Interviewer: What does the starting design look like on its target, a TrfB transcriptional repressor domain-containing protein from Betaproteobacteria?

The target sequence is: MAELTVHEFEVLAKILRSAEPVKTAAGMVLTEGRSVAEAVAATGLLQPSVSRTVKRFRVAQAQILTAYDRRNKT

The 84-residue minibinder starts as: MREVLKGILEHDLAVFYEEIAALRAEAGDNSDYQKTADEFEAFANEVAARIDSLTEDEYRDYGQAIQARVDIIDRLRAEIAASQ

Computed backbone of the complex, before any changes:
Amino acid sequence: MAELTVHEFEVLAKILRSAEPVKTAAGMVLTEGRSVAEAVAATGLLQPSVSRTVKRFRVAQAQILTAYDRRNKT
Amino acid sequence: MREVLKGILEHDLAVFYEEIAALRAEAGDNSDYQKTADEFEAFANEVAARIDSLTEDEYRDYGQAIQARVDIIDRLRAEIAASQ
Repeated sequence: MAELTVHEFEVLAKILRSAEPVKTAAGMVLTEGRSVAEAVAATGLLQPSVSRTVKRFRVAQAQILTAYDRRNKT
Repeated sequence: MREVLKGILEHDLAVFYEEIAALRAEAGDNSDYQKTADEFEAFANEVAARIDSLTEDEYRDYGQAIQARVDIIDRLRAEIAASQ
């Protein structure tokens, strides 16, 4: 099951200024439900680089959600 | 947006300090790796000193700069692991 829609992913990628090839690897994991290992194989990146960028997207999403929660709790 | 970008950079910075510490621990007596760690820590300290007063573009620019340096650390740590 994909963790993010493509639209959600692209919004986060713009916020992060995520660059290729790490952006492709993150998209494989987050929008296609692929494993980190599959993304490593497809992009040729080091596994820590792929794991880190995936986590970076998750942190960015969490920051946005926290911002919405603060607005909604006024 | 500034609050969101600051939170992301705080995470990026925490990761950067952790990776620098790992490089130092793994580098042992290798002066070239320790010098790289010193240079990267100085940059991390610059980011930390400015993090409350950055523009949106600066938050993103520092984030990208940190990612580039962490990628270098990944390669150096892989070199150390291969040499042991």

Designer: All the structures and mutation effects here are computed predictions, not measurements. The binder uses its first and third helices. On helix 1, Val4 and Ile8 cover a largely nonpolar patch of the target, while Asp12 pairs with target Arg56. On helix 3, Asp57 and Asp61 meet target Arg17, and Asp71 and Asp74 meet target Arg52. This is our parent sequence until a variant outranks it.

Interviewer: What happens when binder arginine 75 changes to lysine?

Designer: It ranks about the same, so the parent sequence stays. Both positive side chains only graze target Leu46 from helix 3.

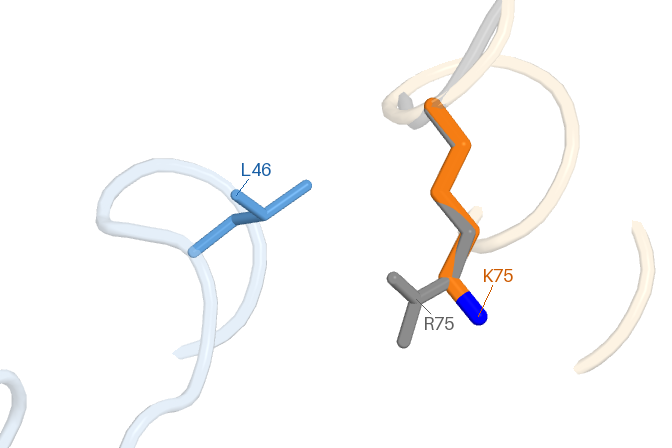
Arginine 75 to lysine near target Leu46, with the old side chain gray, the new one orange and the target blue. Here and below, any dashes link polar atoms that lie close in one sampled model; some don't hold up in repeat predictions, and the text doesn't count them.

Interviewer: And valine 4 to isoleucine?

Designer: Predicted binding hardly changes. Valine rests against target Gln63 and Ile64. The larger isoleucine also reaches Ala67, without evident benefit.

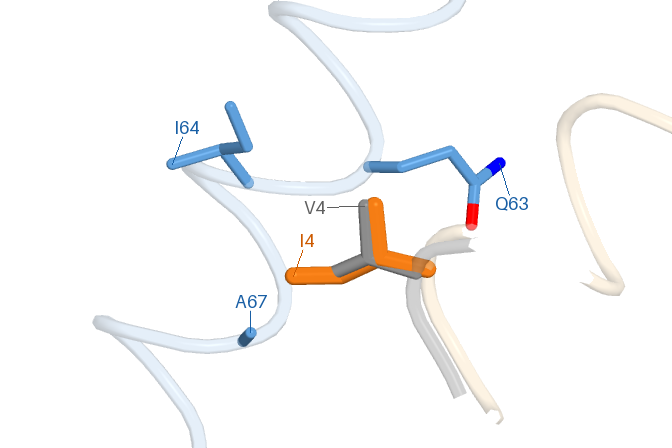
Valine 4 to isoleucine, with target Gln63, Ile64 and Ala67.

Interviewer: What about isoleucine 8 to tyrosine with glutamine 67 to phenylalanine?

Designer: That ranks far lower. Ile8 nestles against target Leu16 and Ala60, and binder Gln67 lies along target Arg56. The variant cannot be placed reliably. Aromatic rings may crowd these sites, though either mutation could be responsible.

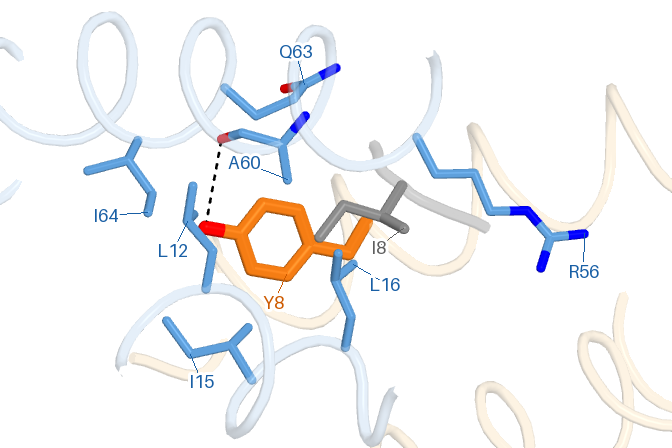
Isoleucine 8 to tyrosine, with target residues including Leu16 and Ala60.

Interviewer: How does glycine 7 to alanine fare?

Designer: It ranks level with the parent sequence. The added methyl group on helix 1 turns a glancing contact with target Gln63 into packing, which seems merely tolerated.

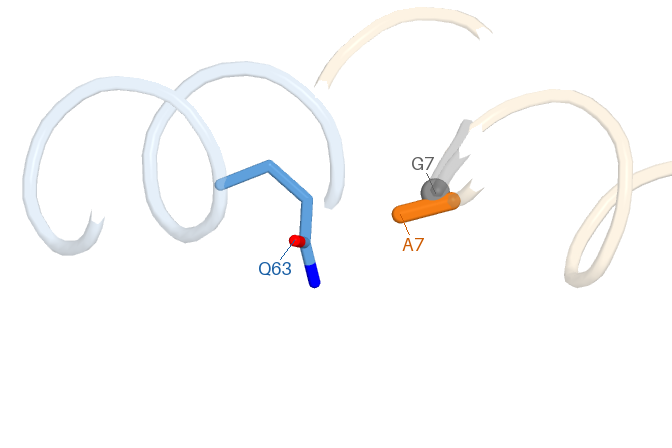
Glycine 7 to alanine beside target Gln63.

Interviewer: And glutamate 3 to tyrosine with glutamine 67 to lysine?

Designer: The pair is predicted to bind more weakly. It removes Glu3's salt bridge to target Arg70 and puts a positive charge where Gln67 met target Arg56. Repulsion is plausible, but the pose is uncertain and the effects cannot be separated.

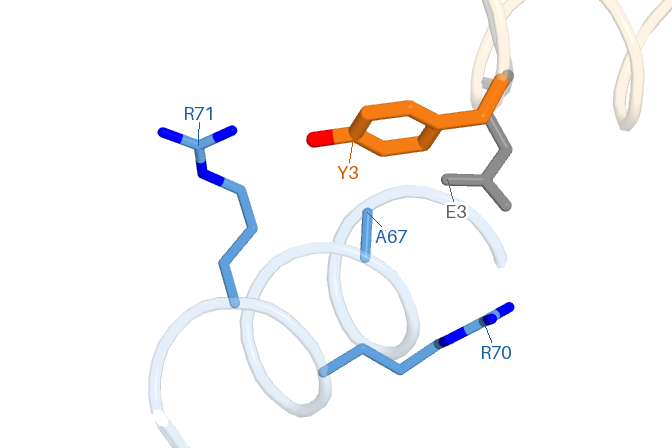
Glutamate 3 to tyrosine, with target Ala67, Arg70 and Arg71.

Interviewer: What does aspartate 12 to asparagine do?

Designer: It ranks lower. Aspartate both lies against target Arg56 and forms a salt bridge with it. The variant has no dependable pose, but asparagine is similar in size and neutral, which suggests the charge matters.

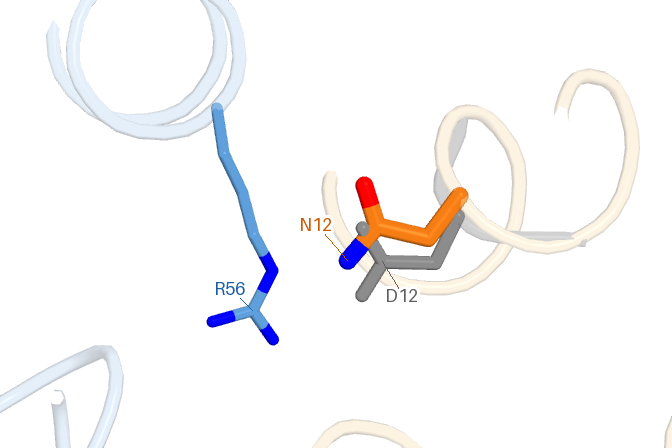
Aspartate 12 to asparagine near target Arg56, overlaid on the parent sequence's pose.

Interviewer: Suppose valine 4 to isoleucine comes with histidine 11 to asparagine?

Designer: The ranking barely moves. Ile4 again adds target Ala67. On the same helix, His11 touches target Lys55 and Val59, whereas the smaller asparagine keeps only Val59.

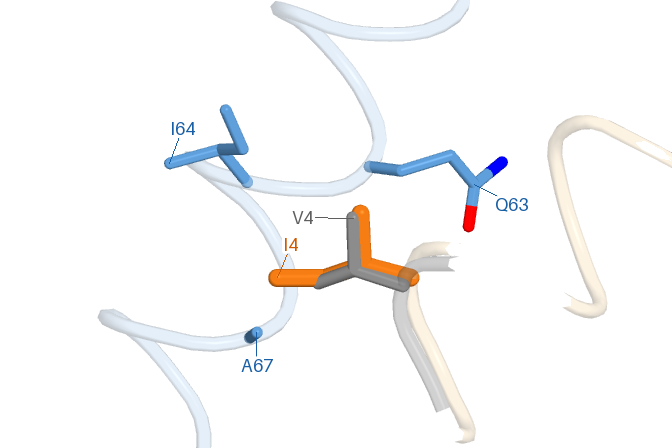
Valine 4 to isoleucine beside target Gln63, Ile64 and Ala67.

Interviewer: And glutamate 3 to glutamine with glutamate 19 to aspartate?

Designer: That is roughly a tie, so the starting design remains the parent sequence. Position 3 gives up its salt bridge to target Arg70. Further along helix 1, Asp19 gains one with target Arg52, which Glu19 only brushed. The changes may offset each other.

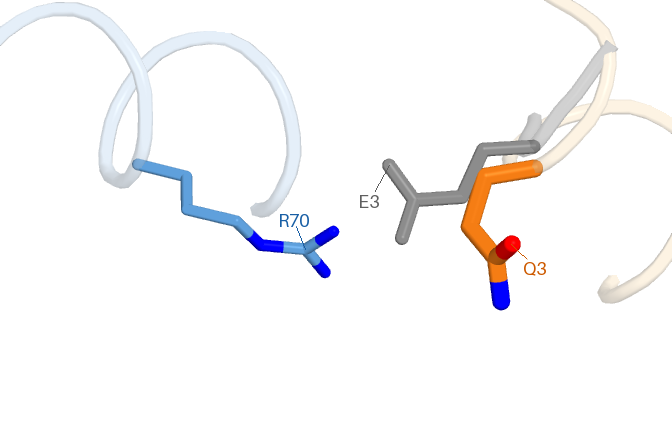
Glutamate 3 to glutamine near target Arg70.

Interviewer: What about valine 70 to leucine with alanine 78 to valine?

Designer: This is predicted to bind more tightly and becomes the parent sequence. Leu70 lies against target Arg52, as valine did, and Val78 just reaches target Leu46, where alanine had no stable contact. Larger nonpolar groups on helix 3 may fit the surface better, though neither can be credited alone. Meanwhile, binder Glu3 loses its salt bridge.

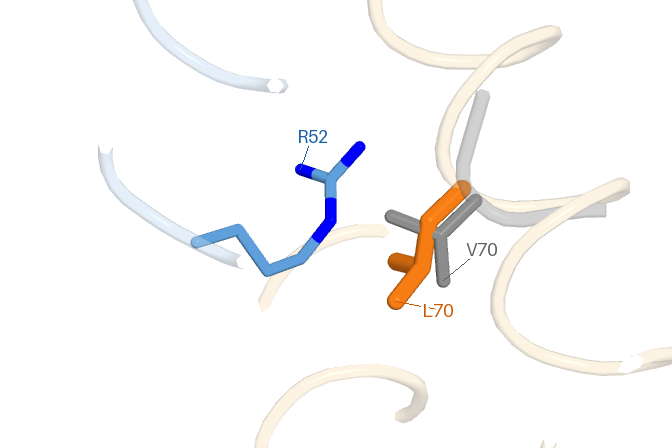
Valine 70 to leucine against target Arg52.

Interviewer: Next, valine 4 to alanine with aspartate 74 to phenylalanine?

Designer: Predicted binding is much weaker. Ala4 still touches target Gln63 and Ile64. Phe74 meets target Leu46 and Pro48, but sacrifices aspartate's hydrogen bond to Ser49 and salt bridge to Arg52. Binder Gln67 gains a hydrogen bond to that arginine. The lost aspartate may explain the drop, although the smaller Ala4 could contribute.

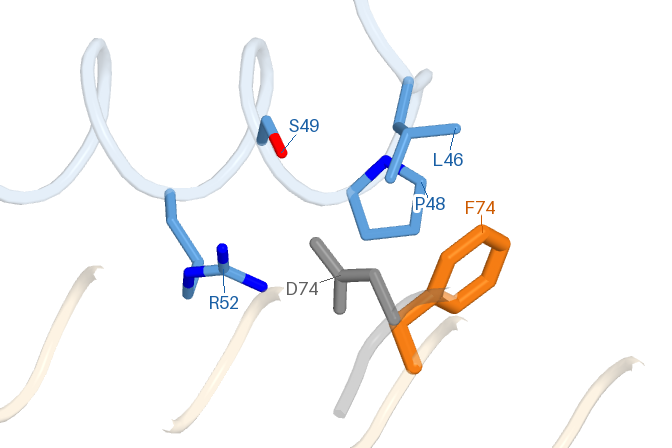
Aspartate 74 to phenylalanine, with target Leu46, Pro48, Ser49 and Arg52.

Interviewer: And asparagine 30 to aspartate?

Designer: Its rank is essentially unchanged. Neither residue at this loop position makes lasting contact with the target. Binder Glu3 regains its salt bridge to target Arg70, to no clear advantage.

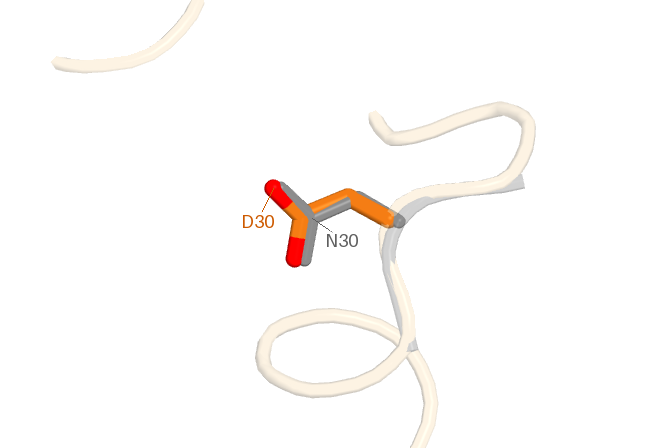
Asparagine 30 to aspartate, with no target residue close enough to draw.

Interviewer: How about aspartate 74 to arginine?

Designer: It ranks far lower. A long, positive side chain replaces the acid that engaged target Ser49 and Arg52, and no trustworthy pose emerges. Together with the phenylalanine trial, this suggests the site favors a small, negative partner.

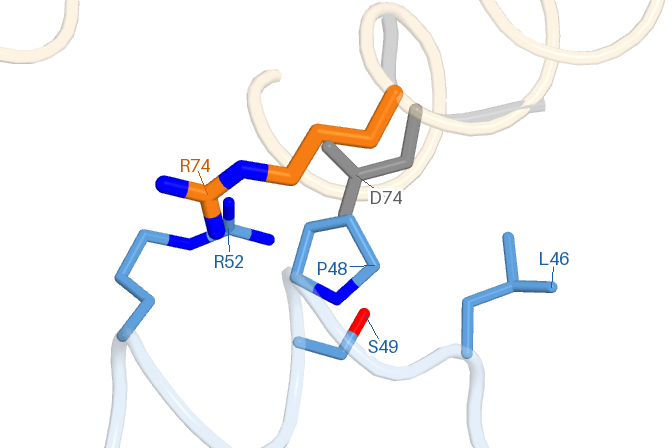
Aspartate 74 to arginine, overlaid on the parent sequence's pose near target Leu46, Pro48, Ser49 and Arg52.

Interviewer: What comes of arginine 60 to glutamine with arginine 75 to lysine?

Designer: The pair ranks higher, and both enter the parent sequence. On helix 3, Arg60 held a positive charge close to target Arg17. Glutamine keeps the packing there and the hydrogen bond to target Ile15's backbone, and adds a hydrogen bond to Arg17. Lys75 still only skims target Leu46 and made no difference alone earlier, so relieved repulsion at position 60 is the likelier cause. Elsewhere, binder Glu3 recovers its salt bridge, while Asp71 loses a hydrogen bond to target Ser49.

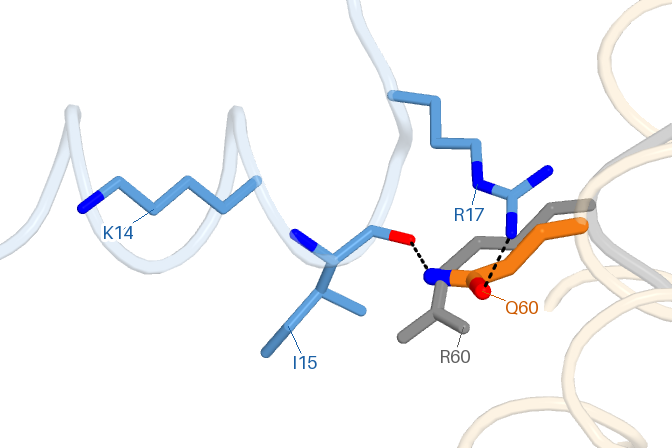
Arginine 60 to glutamine, with target Lys14, Ile15 and Arg17.

Interviewer: And valine 4 to threonine with glycine 7 to histidine?

Designer: That variant is predicted to bind more weakly. Thr4 keeps valine's contacts but brings a hydroxyl near the target's nonpolar Ile64. His7 presses against target Gln63, and binder Glu3's salt bridge disappears. Either added polarity or added bulk could be the cost.

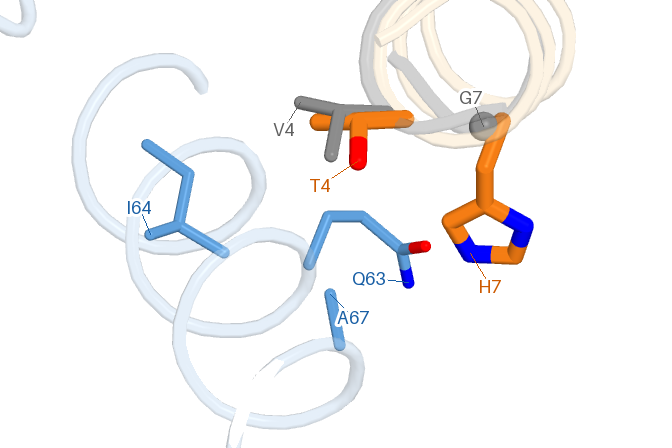
Valine 4 to threonine and glycine 7 to histidine, with target Gln63, Ile64 and Ala67.

Interviewer: What about glycine 63 to alanine with glutamine 64 to aspartate, on the binder's third helix?

Designer: It ranks alongside the parent sequence, which stays. Ala63, like glycine, scarcely reaches target Arg56. Asp64 trades packing on target Arg17 for a salt bridge, but binder Asp57 loses its own, and Gln60's hydrogen bond to Arg17 gives way to a backbone one. Binder Asp12 also loses its packing against Arg56. Around Arg17, partners seem simply to be exchanged.

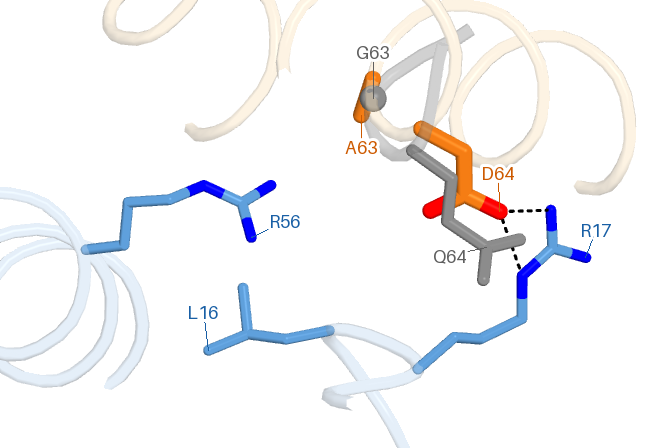
Glycine 63 to alanine and glutamine 64 to aspartate, with target Leu16, Arg17 and Arg56.

Interviewer: And glycine 7 to aspartate?

Designer: This one ranks lower. Aspartate sits against target Gln63, which glycine hardly reached. Alanine did so harmlessly, so contact alone doesn't explain the result. Partly burying a charge may be unfavorable.

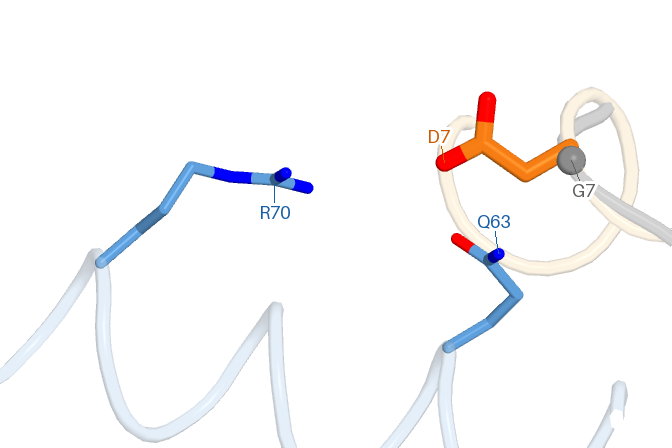
Glycine 7 to aspartate near target Gln63 and Arg70.

Interviewer: What does glutamate 3 to histidine do?

Designer: It is predicted to bind more tightly and is carried forward. A hydrogen bond to target Arg70 replaces the salt bridge. That bridge comes and goes across the trials, so it may be dispensable, but the contacts don't reveal why histidine is preferred.

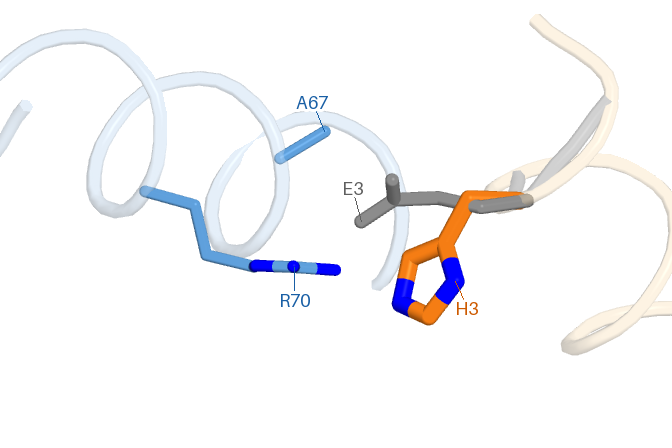
Glutamate 3 to histidine, with target Ala67 and Arg70.

Interviewer: Which design is best overall?

Designer: The one carrying His3, Gln60, Leu70, Lys75 and Val78. It ranks far higher than the start, with a confidently predicted interface in which Val78 now rests against target Leu46.

Its sequence is: MRHVLKGILEHDLAVFYEEIAALRAEAGDNSDYQKTADEFEAFANEVAARIDSLTEDEYQDYGQAIQARLDIIDKLRVEIAASQ

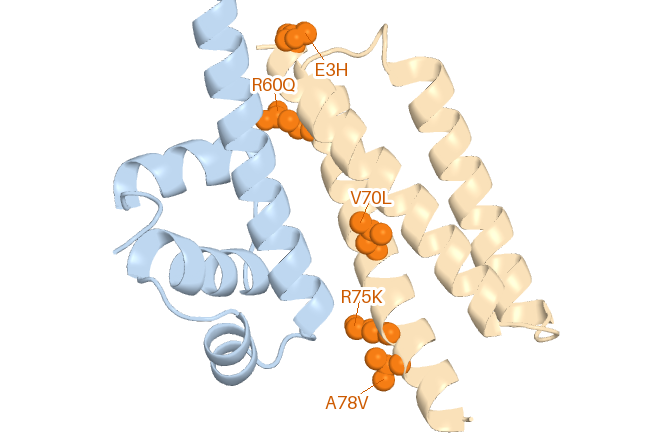
The final complex, with the target pale blue, the binder pale orange and the changed side chains as orange spheres.

Interviewer: So what does this target want from a binder?

Designer: The predictions favor acids facing its arginines: Asp12 at Arg56, Asp71 and Asp74 at Arg52, and Asp57 and Asp61 at Arg17. The evidence is strongest for positions 12 and 74, as the others are never mutated. They also favor hydrogen bonding from Gln60 to target Arg17 and from His3 to target Arg70.

For packing, they favor aliphatic side chains: valine or isoleucine at binder position 4, isoleucine at 8, and Leu70 together with Val78. Position 7 is best left as glycine or alanine. They argue against removing the negative charge at 12 or 74, placing positive charges beside the target's arginines, and putting aromatic rings at 8 and 67 together.